# Mutating a minibinder against a Corynebacterium primase/polymerase

The target is the DNA primase/polymerase bifunctional N-terminal domain-containing protein from Corynebacterium, possibly just one domain of it.

Target sequence: MRTCESCGDELTKPRRGPWPKTCGQRCRKRLSRARTTVGTNSNSPYPVAMRALPRWTRAAGKRPITITGAPASTTNPSTWTRFATVENDAHGIMLGDGLGCIDLDDCFTATGELTPLAARIVAKNPKAFIEVSQSGKGLHIFGLRPEGPGIRRGGLEVYSWGRFIRTTGDIYQHGGLEELNV

Starting binder: QSEREMEVAARFMRERGVEFDEEAESAFRQFLGLYRIRNPNITEKEVEEIAERFLEVYLKENQ

The two are predicted to dock like this:
Amino acid sequence: MRTCESCGDELTKPRRGPWPKTCGQRCRKRLSRARTTVGTNSNSPYPVAMRALPRWTRAAGKRPITITGAPASTTNPSTWTRFATVENDAHGIMLGDGLGCIDLDDCFTATGELTPLAARIVAKNPKAFIEVSQSGKGLHIFGLRPEGPGIRRGGLEVYSWGRFIRTTGDIYQHGGLEELNV
Amino acid sequence: QSEREMEVAARFMRERGVEFDEEAESAFRQFLGLYRIRNPNITEKEVEEIAERFLEVYLKENQ
Repeated sequence: MRTCESCGDELTKPRRGPWPKTCGQRCRKRLSRARTTVGTNSNSPYPVAMRALPRWTRAAGKRPITITGAPASTTNPSTWTRFATVENDAHGIMLGDGLGCIDLDDCFTATGELTPLAARIVAKNPKAFIEVSQSGKGLHIFGLRPEGPGIRRGGLEVYSWGRFIRTTGDIYQHGGLEELNV
Repeated sequence: QSEREMEVAARFMRERGVEFDEEAESAFRQFLGLYRIRNPNITEKEVEEIAERFLEVYLKENQ
């Protein structure tokens, strides 16, 4: 699934040639204005402490790439950059050095309510920044976590290093970087 | 301690003419938390270095 970088709507079926970044000229112009605003104020959806990290890259789908399009490494910081450099592209962040993420899959019931698992984890992290994943079906809870082995338990994954998270900035819960509770 | 570290950061920001309001304090506390989780014994000199990096990002985003 590919989405408009301005409004987030799903893009129309594949066309001949490359996929567009936006769904039209209006959204393209809106994205350009939003980029100017983000560069001068706090309109960015991400916590300042998260944007302050030099751990950002562009993204191709869920794969990290450098500003020139070469593969970026989850363990080589020389392939990462500042948020400002990639803020107007599809982008994501490299976990590590205290930054972790709880990655919840399939978080919503047919009626749009949180599943029991997702509800329990969200409730344990009431001050955390939470975004909706690119698919629209999951949640990313960002926060503080010492580097260590990952956890994977049926729809719940927890990482604290060596992993790229394609971020969306589609806020589910306003918040900051707090100690993660699983 | 966290309060002492925040006092150092506040002085650092004041010396540079930067308003260190509740939003900025909260953001910096989170940013400092990333360093403290790796090294719980952050020195005052290190707090100033961290504050400098934070200020570079914070001013660009909020001015």

Every structure and outcome here comes from computer prediction, with nothing measured in a laboratory.

## The charged contacts

What happens when the starting binder, the first template, receives R53L and E61D? R53 has no steady target contact, while E61 forms a salt bridge with target R51 and lies near target E87. The pair is predicted to weaken binding. The model cannot place this variant reliably, leaving the cause unclear.

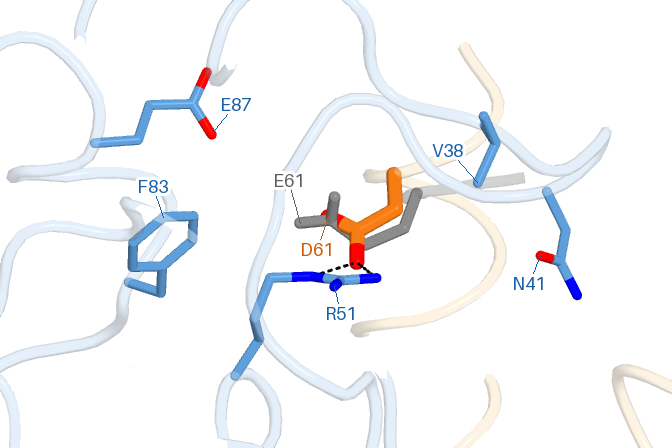
E61D near target R51 and E87, with the old side chain gray, the new one orange and target residues blue. Throughout, dashed lines are the polar contacts of just the one model drawn; the discussion ignores those that don't recur across predictions.

How do G33D and R38P fare? Binder G33 grazes target L144, and R38 forms a salt bridge with target D97. The mutations are predicted to be tolerated, though the template stays unchanged. D33 still grazes L144, and P38 rests against D97 without a charge pair, suggesting that this bridge is dispensable here.

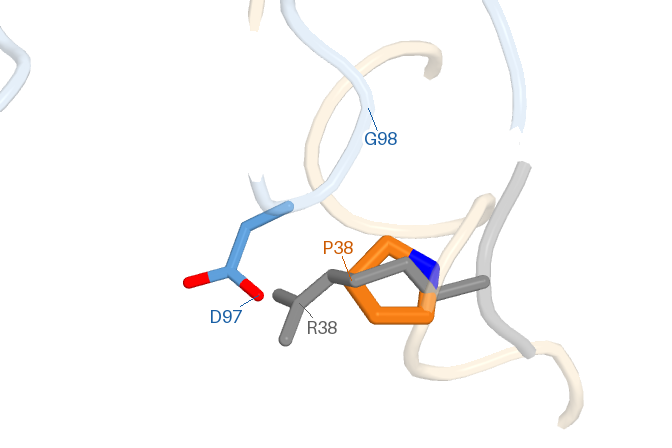
R38P beside target D97 and G98.

What about Q30R with R38Q? Besides R38's bridge, this alters Q30, which lies against target G176 and L177 and hydrogen-bonds to the L177 backbone. The result is a predicted loss, with no dependable placement. Arginine may be too long for position 30, though neither mutation is tested alone.

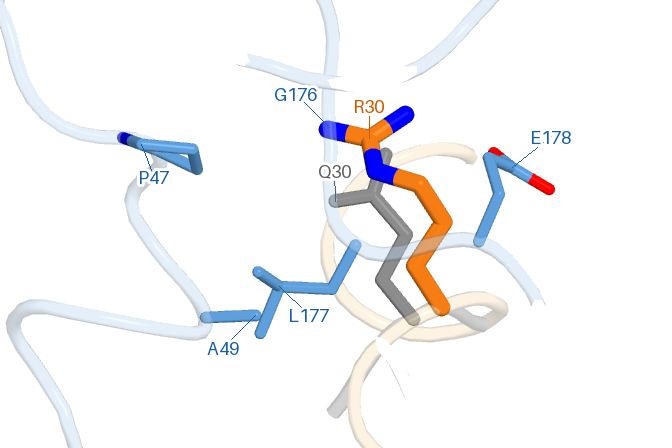
Q30R overlaid on the template pose near target G176, L177 and E178.

## The nonpolar contacts of helices 2 and 3

Round 4 combines Q30L, F31R, E61L and N62R: what follows? Binder Q30 meets the target's G176 loop, F31 covers target A49 and A52, E61 pairs with R51, and N62 brushes target V48. The set is predicted to be damaging, and its pose is uncertain. Putting a charge against two alanines is one plausible cost.

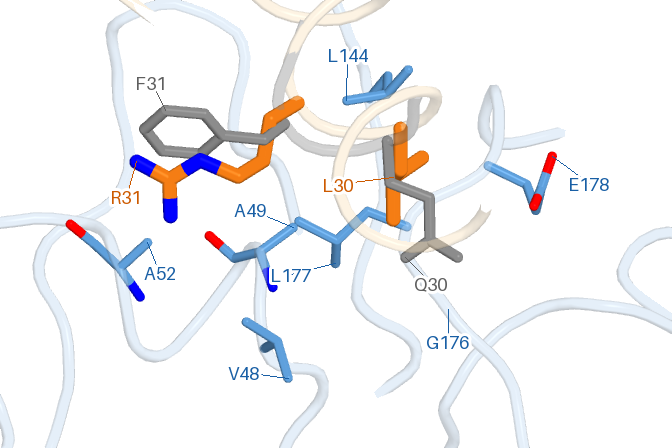
Q30L and F31R overlaid on the template pose near target A49, A52 and L177.

What do G33M, L34F, E61D and N62T do together? Binder L34 nestles among target L53, G98, L99 and L144, G33 and N62 touch the target lightly, and E61 bridges to R51. Predicted binding weakens. No reliable complex emerges, but phenylalanine may crowd the space that leucine fills.

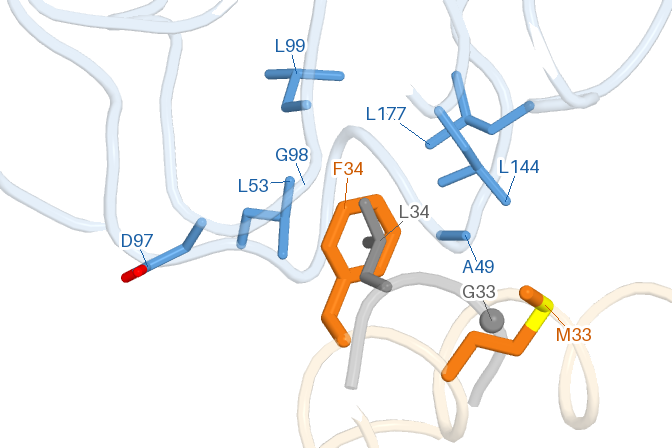
L34F and G33M near target L53, G98, L99 and L144.

How does the template respond to F31L, R38L, E61R and Q63Y? F31 covers the target alanines, R38 and E61 form salt bridges, and Q63 has no steady partner. This is a predicted loss, without a trustworthy pose. Arginine at 61 could repel target R51, among other possible causes.

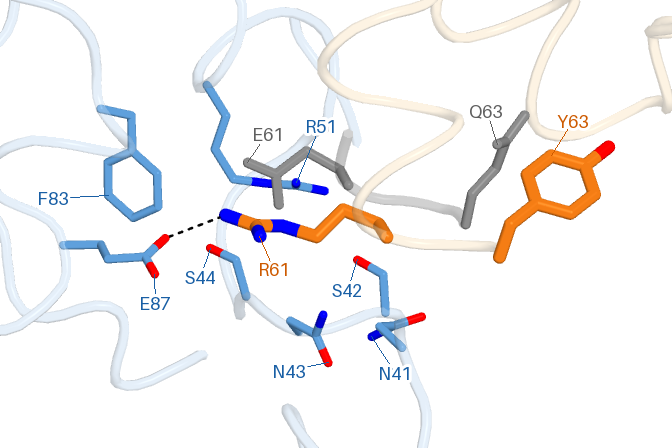
E61R and Q63Y near target N41, R51 and E87.

What comes of pairing L34F with F54N? L34 occupies the hollow by target L53 and L144, and F54 leans on target V48. The pair is predicted to weaken binding, and the binder's position is unresolved. Crowding at 34 or lost nonpolar surface at 54 could be responsible.

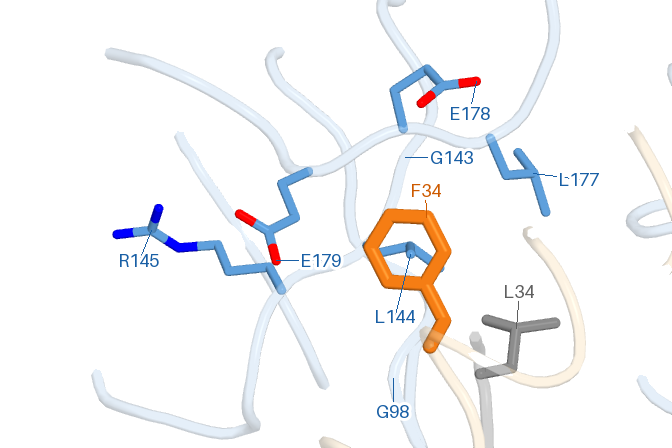
L34F overlaid on the template pose near target G98 and L144.

And R38N with F54W? The original residues contact target D97 and V48, respectively. The change is predicted to be damaging, with no clear binding mode. Since round 2 tolerates losing the D97 bridge, the bulky tryptophan is a suspect, though an unproven one.

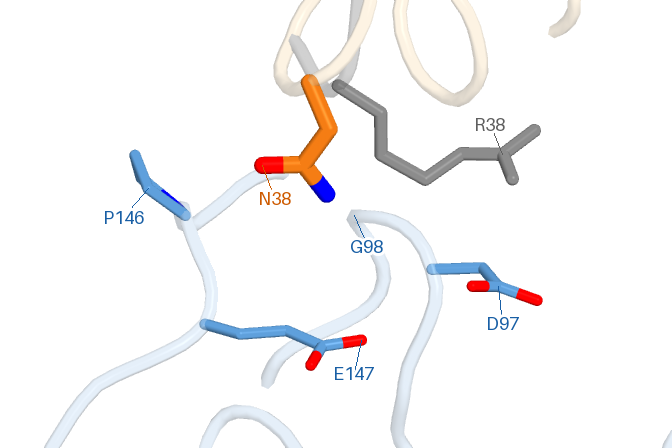
R38N near target D97, G98 and P146.

Where do L34I, R38T, F54Q and V57L lead? In the template, these positions meet the target's L53 hollow, D97, V48 and A52, in that order. They bring a predicted loss and no convincing placement. Reshaping several nonpolar contacts at once may spoil the fit.

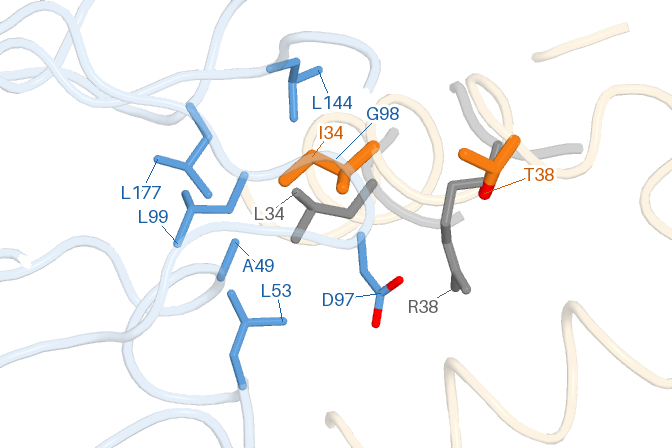
L34I and R38T overlaid on the template pose near target L53, D97 and L144.

What is the effect of E23M, Q30L, F31M and R38M? E23 has no steady contact, while Q30, F31 and R38 meet the target's G176 loop, alanines and D97. Binding is predicted to weaken, and the pose is indeterminate. Nonpolar replacements cannot supply the original side chains' polar interactions, which may contribute.

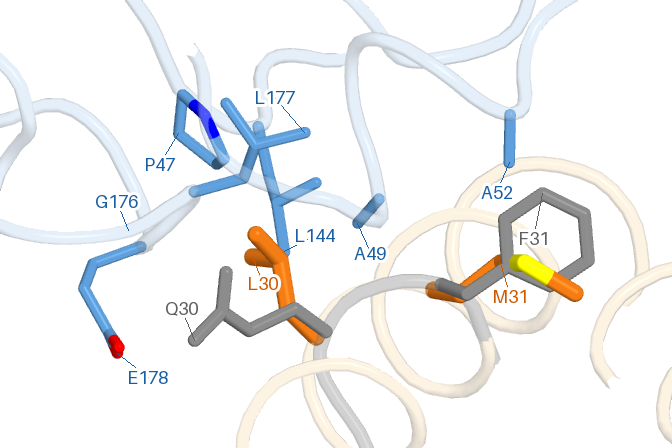
Q30L and F31M overlaid on the template pose near target A49, A52 and L177.

## The target's G176 loop and R51

How do E3A, S26E, Q30G and E61D compare with the template? E3 and S26 lack steady contacts, Q30 hydrogen-bonds to the target L177 backbone, and E61 pairs with R51. The set is predicted to strengthen binding greatly and becomes the template.

The binder shifts. E26 settles against target G175 and G176, G30 lightly touches A49, L144 and L177, and binder R29 gains a salt bridge with target E178. D61 keeps the R51 bridge without the close approach to E87, while A3 makes no steady contact. Removing the side chain at 30 may let helix 2 reseat against the loop, but no mutation can be credited alone. E61D also appears in two predicted losses, so its context matters.

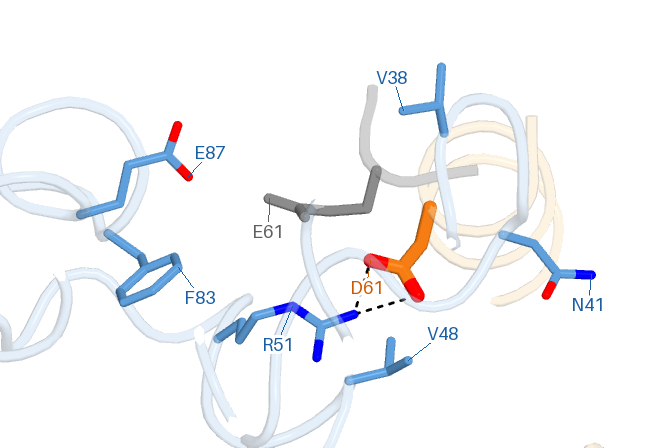
E61D near target V48, R51 and E87.

What happens with A27Y and D61N? Binder A27 sits against target V48, and D61 pairs with R51. A large predicted loss follows. Y27 still meets V48, but the pose moves, N61 only skims target T36 to G39, and the R29–E178 bridge disappears. Tyrosine's bulk may displace the helix, and neutral asparagine cannot keep the R51 salt bridge.

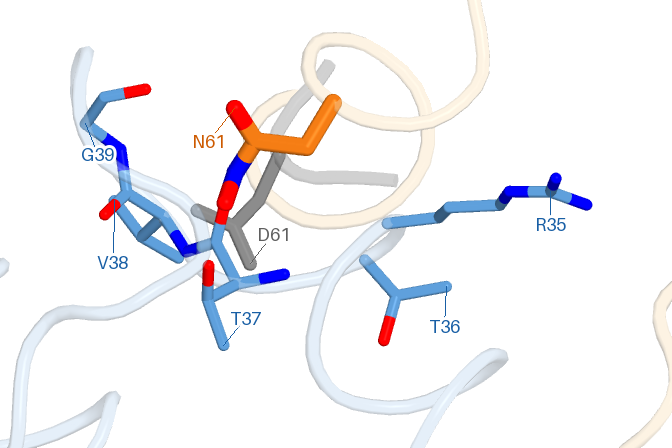
D61N near target T36 to G39, with the old binder overlaid on the new pose.

Round 13 brings E26A, R29K, F31L and D61N: with what result? Binder E26 touches target G175 and G176, R29 pairs with E178, F31 meets A49, and D61 pairs with R51. The combination is predicted to be severely damaging. In a shifted pose, A26 and K29 lack steady contacts, L31 covers A49 and A52, and N61 moves to target N41. Losing attachments on both helices probably outweighs the retained nonpolar packing.

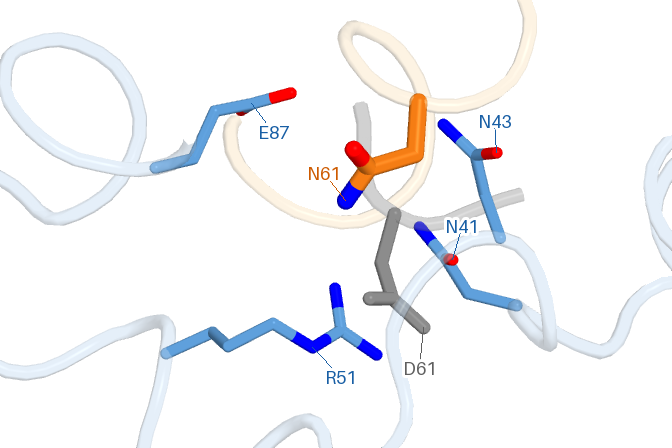
D61N near target N41 and R51, with the old binder overlaid on the new pose.

## The rim and center of the interface

What do Y35A and N62Q change? Binder Y35 has no steady contact, and N62 just brushes target N41. The pair is predicted to be advantageous and is carried into the template. Neither new residue steadily touches the target, but F31 adds contacts with V48 and A52, while L34 loses A49 and L99. The effect seems indirect, and the contacts do not fully explain it.

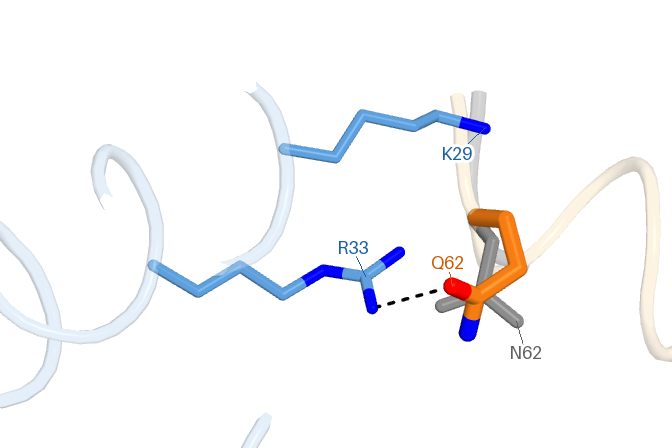
N62Q with target K29 and R33, and the old binder overlaid on the new pose.

How do E19A, E23H, G30H and F31M fare? E19 and E23 have no steady partners, G30 grazes the target, and F31 spans target V48, A49 and A52. They produce a predicted loss. H30 meets G176 and L177 and hydrogen-bonds to E178, while M31 keeps only the alanines. The binder shifts, E26 leaves the target glycines for the like-charged E178, and R38 loses its bridge. Filling position 30 may cost more than its new contacts repay.

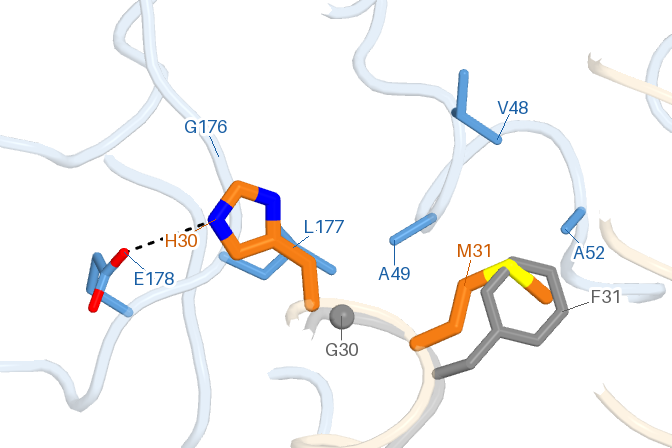
F31M and G30H near target V48, A49, A52 and E178.

What about F31H with L34V? F31 covers target V48, A49 and A52, and L34 meets L53, G98 and L144. The pair is predicted to weaken binding sharply, and no credible pose results. A more polar ring and a shorter side chain probably cover this nonpolar patch poorly.

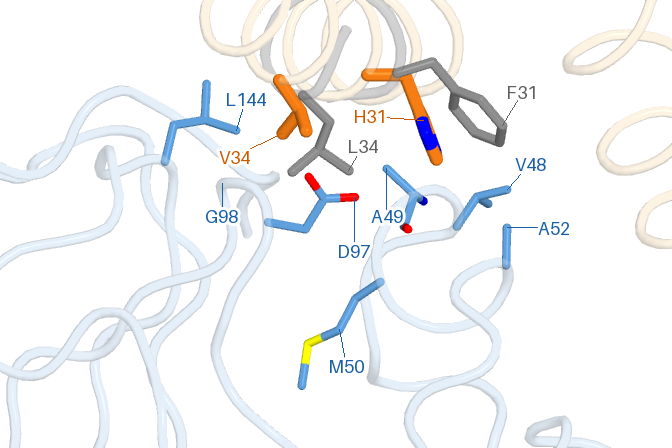
L34V and F31H overlaid on the template pose near target V48, A52 and L144.

## What this target wants from a binder

The best design carries E3A, S26E, Q30G, Y35A, E61D and N62Q. Its interface is confidently modelled, and its predicted binding is far better than the starting binder's.

Best binder: QSAREMEVAARFMRERGVEFDEEAEEAFRGFLGLARIRNPNITEKEVEEIAERFLEVYLKDQQ

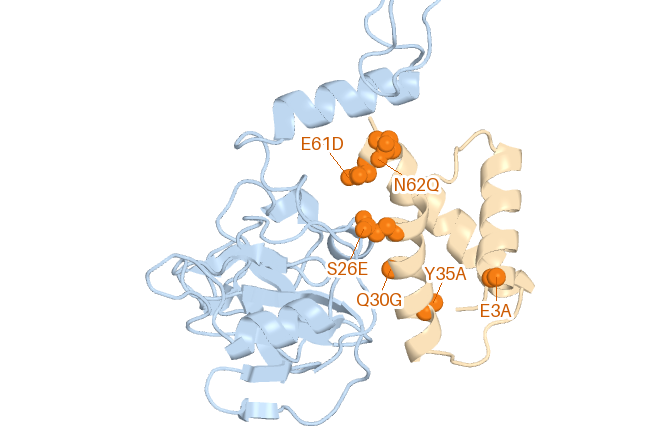
The final complex, with the target pale blue, the binder pale orange and side chains that differ from the start as orange spheres.

The predictions favor a nonpolar center on binder helix 2: phenylalanine at 31 over target V48, A49 and A52, leucine at 34 against L53, G98 and L144, and isoleucine at 37 along G98 and L144 to P146. Binder A27 and Y58 also rest on V48.

Around that center, they favor glutamate at 26, which meets target G175 and hydrogen-bonds to the G176 backbone, arginine at 29 for E178, and aspartate at 61 for R51. Binder R38 pairs with D97, although that bridge appears less essential.

The predictions disfavor bulk at 27 and 30, replacing F31 or L34, and removing the negative charge at 61. Because every round combines mutations, these preferences remain inferences about the individual positions.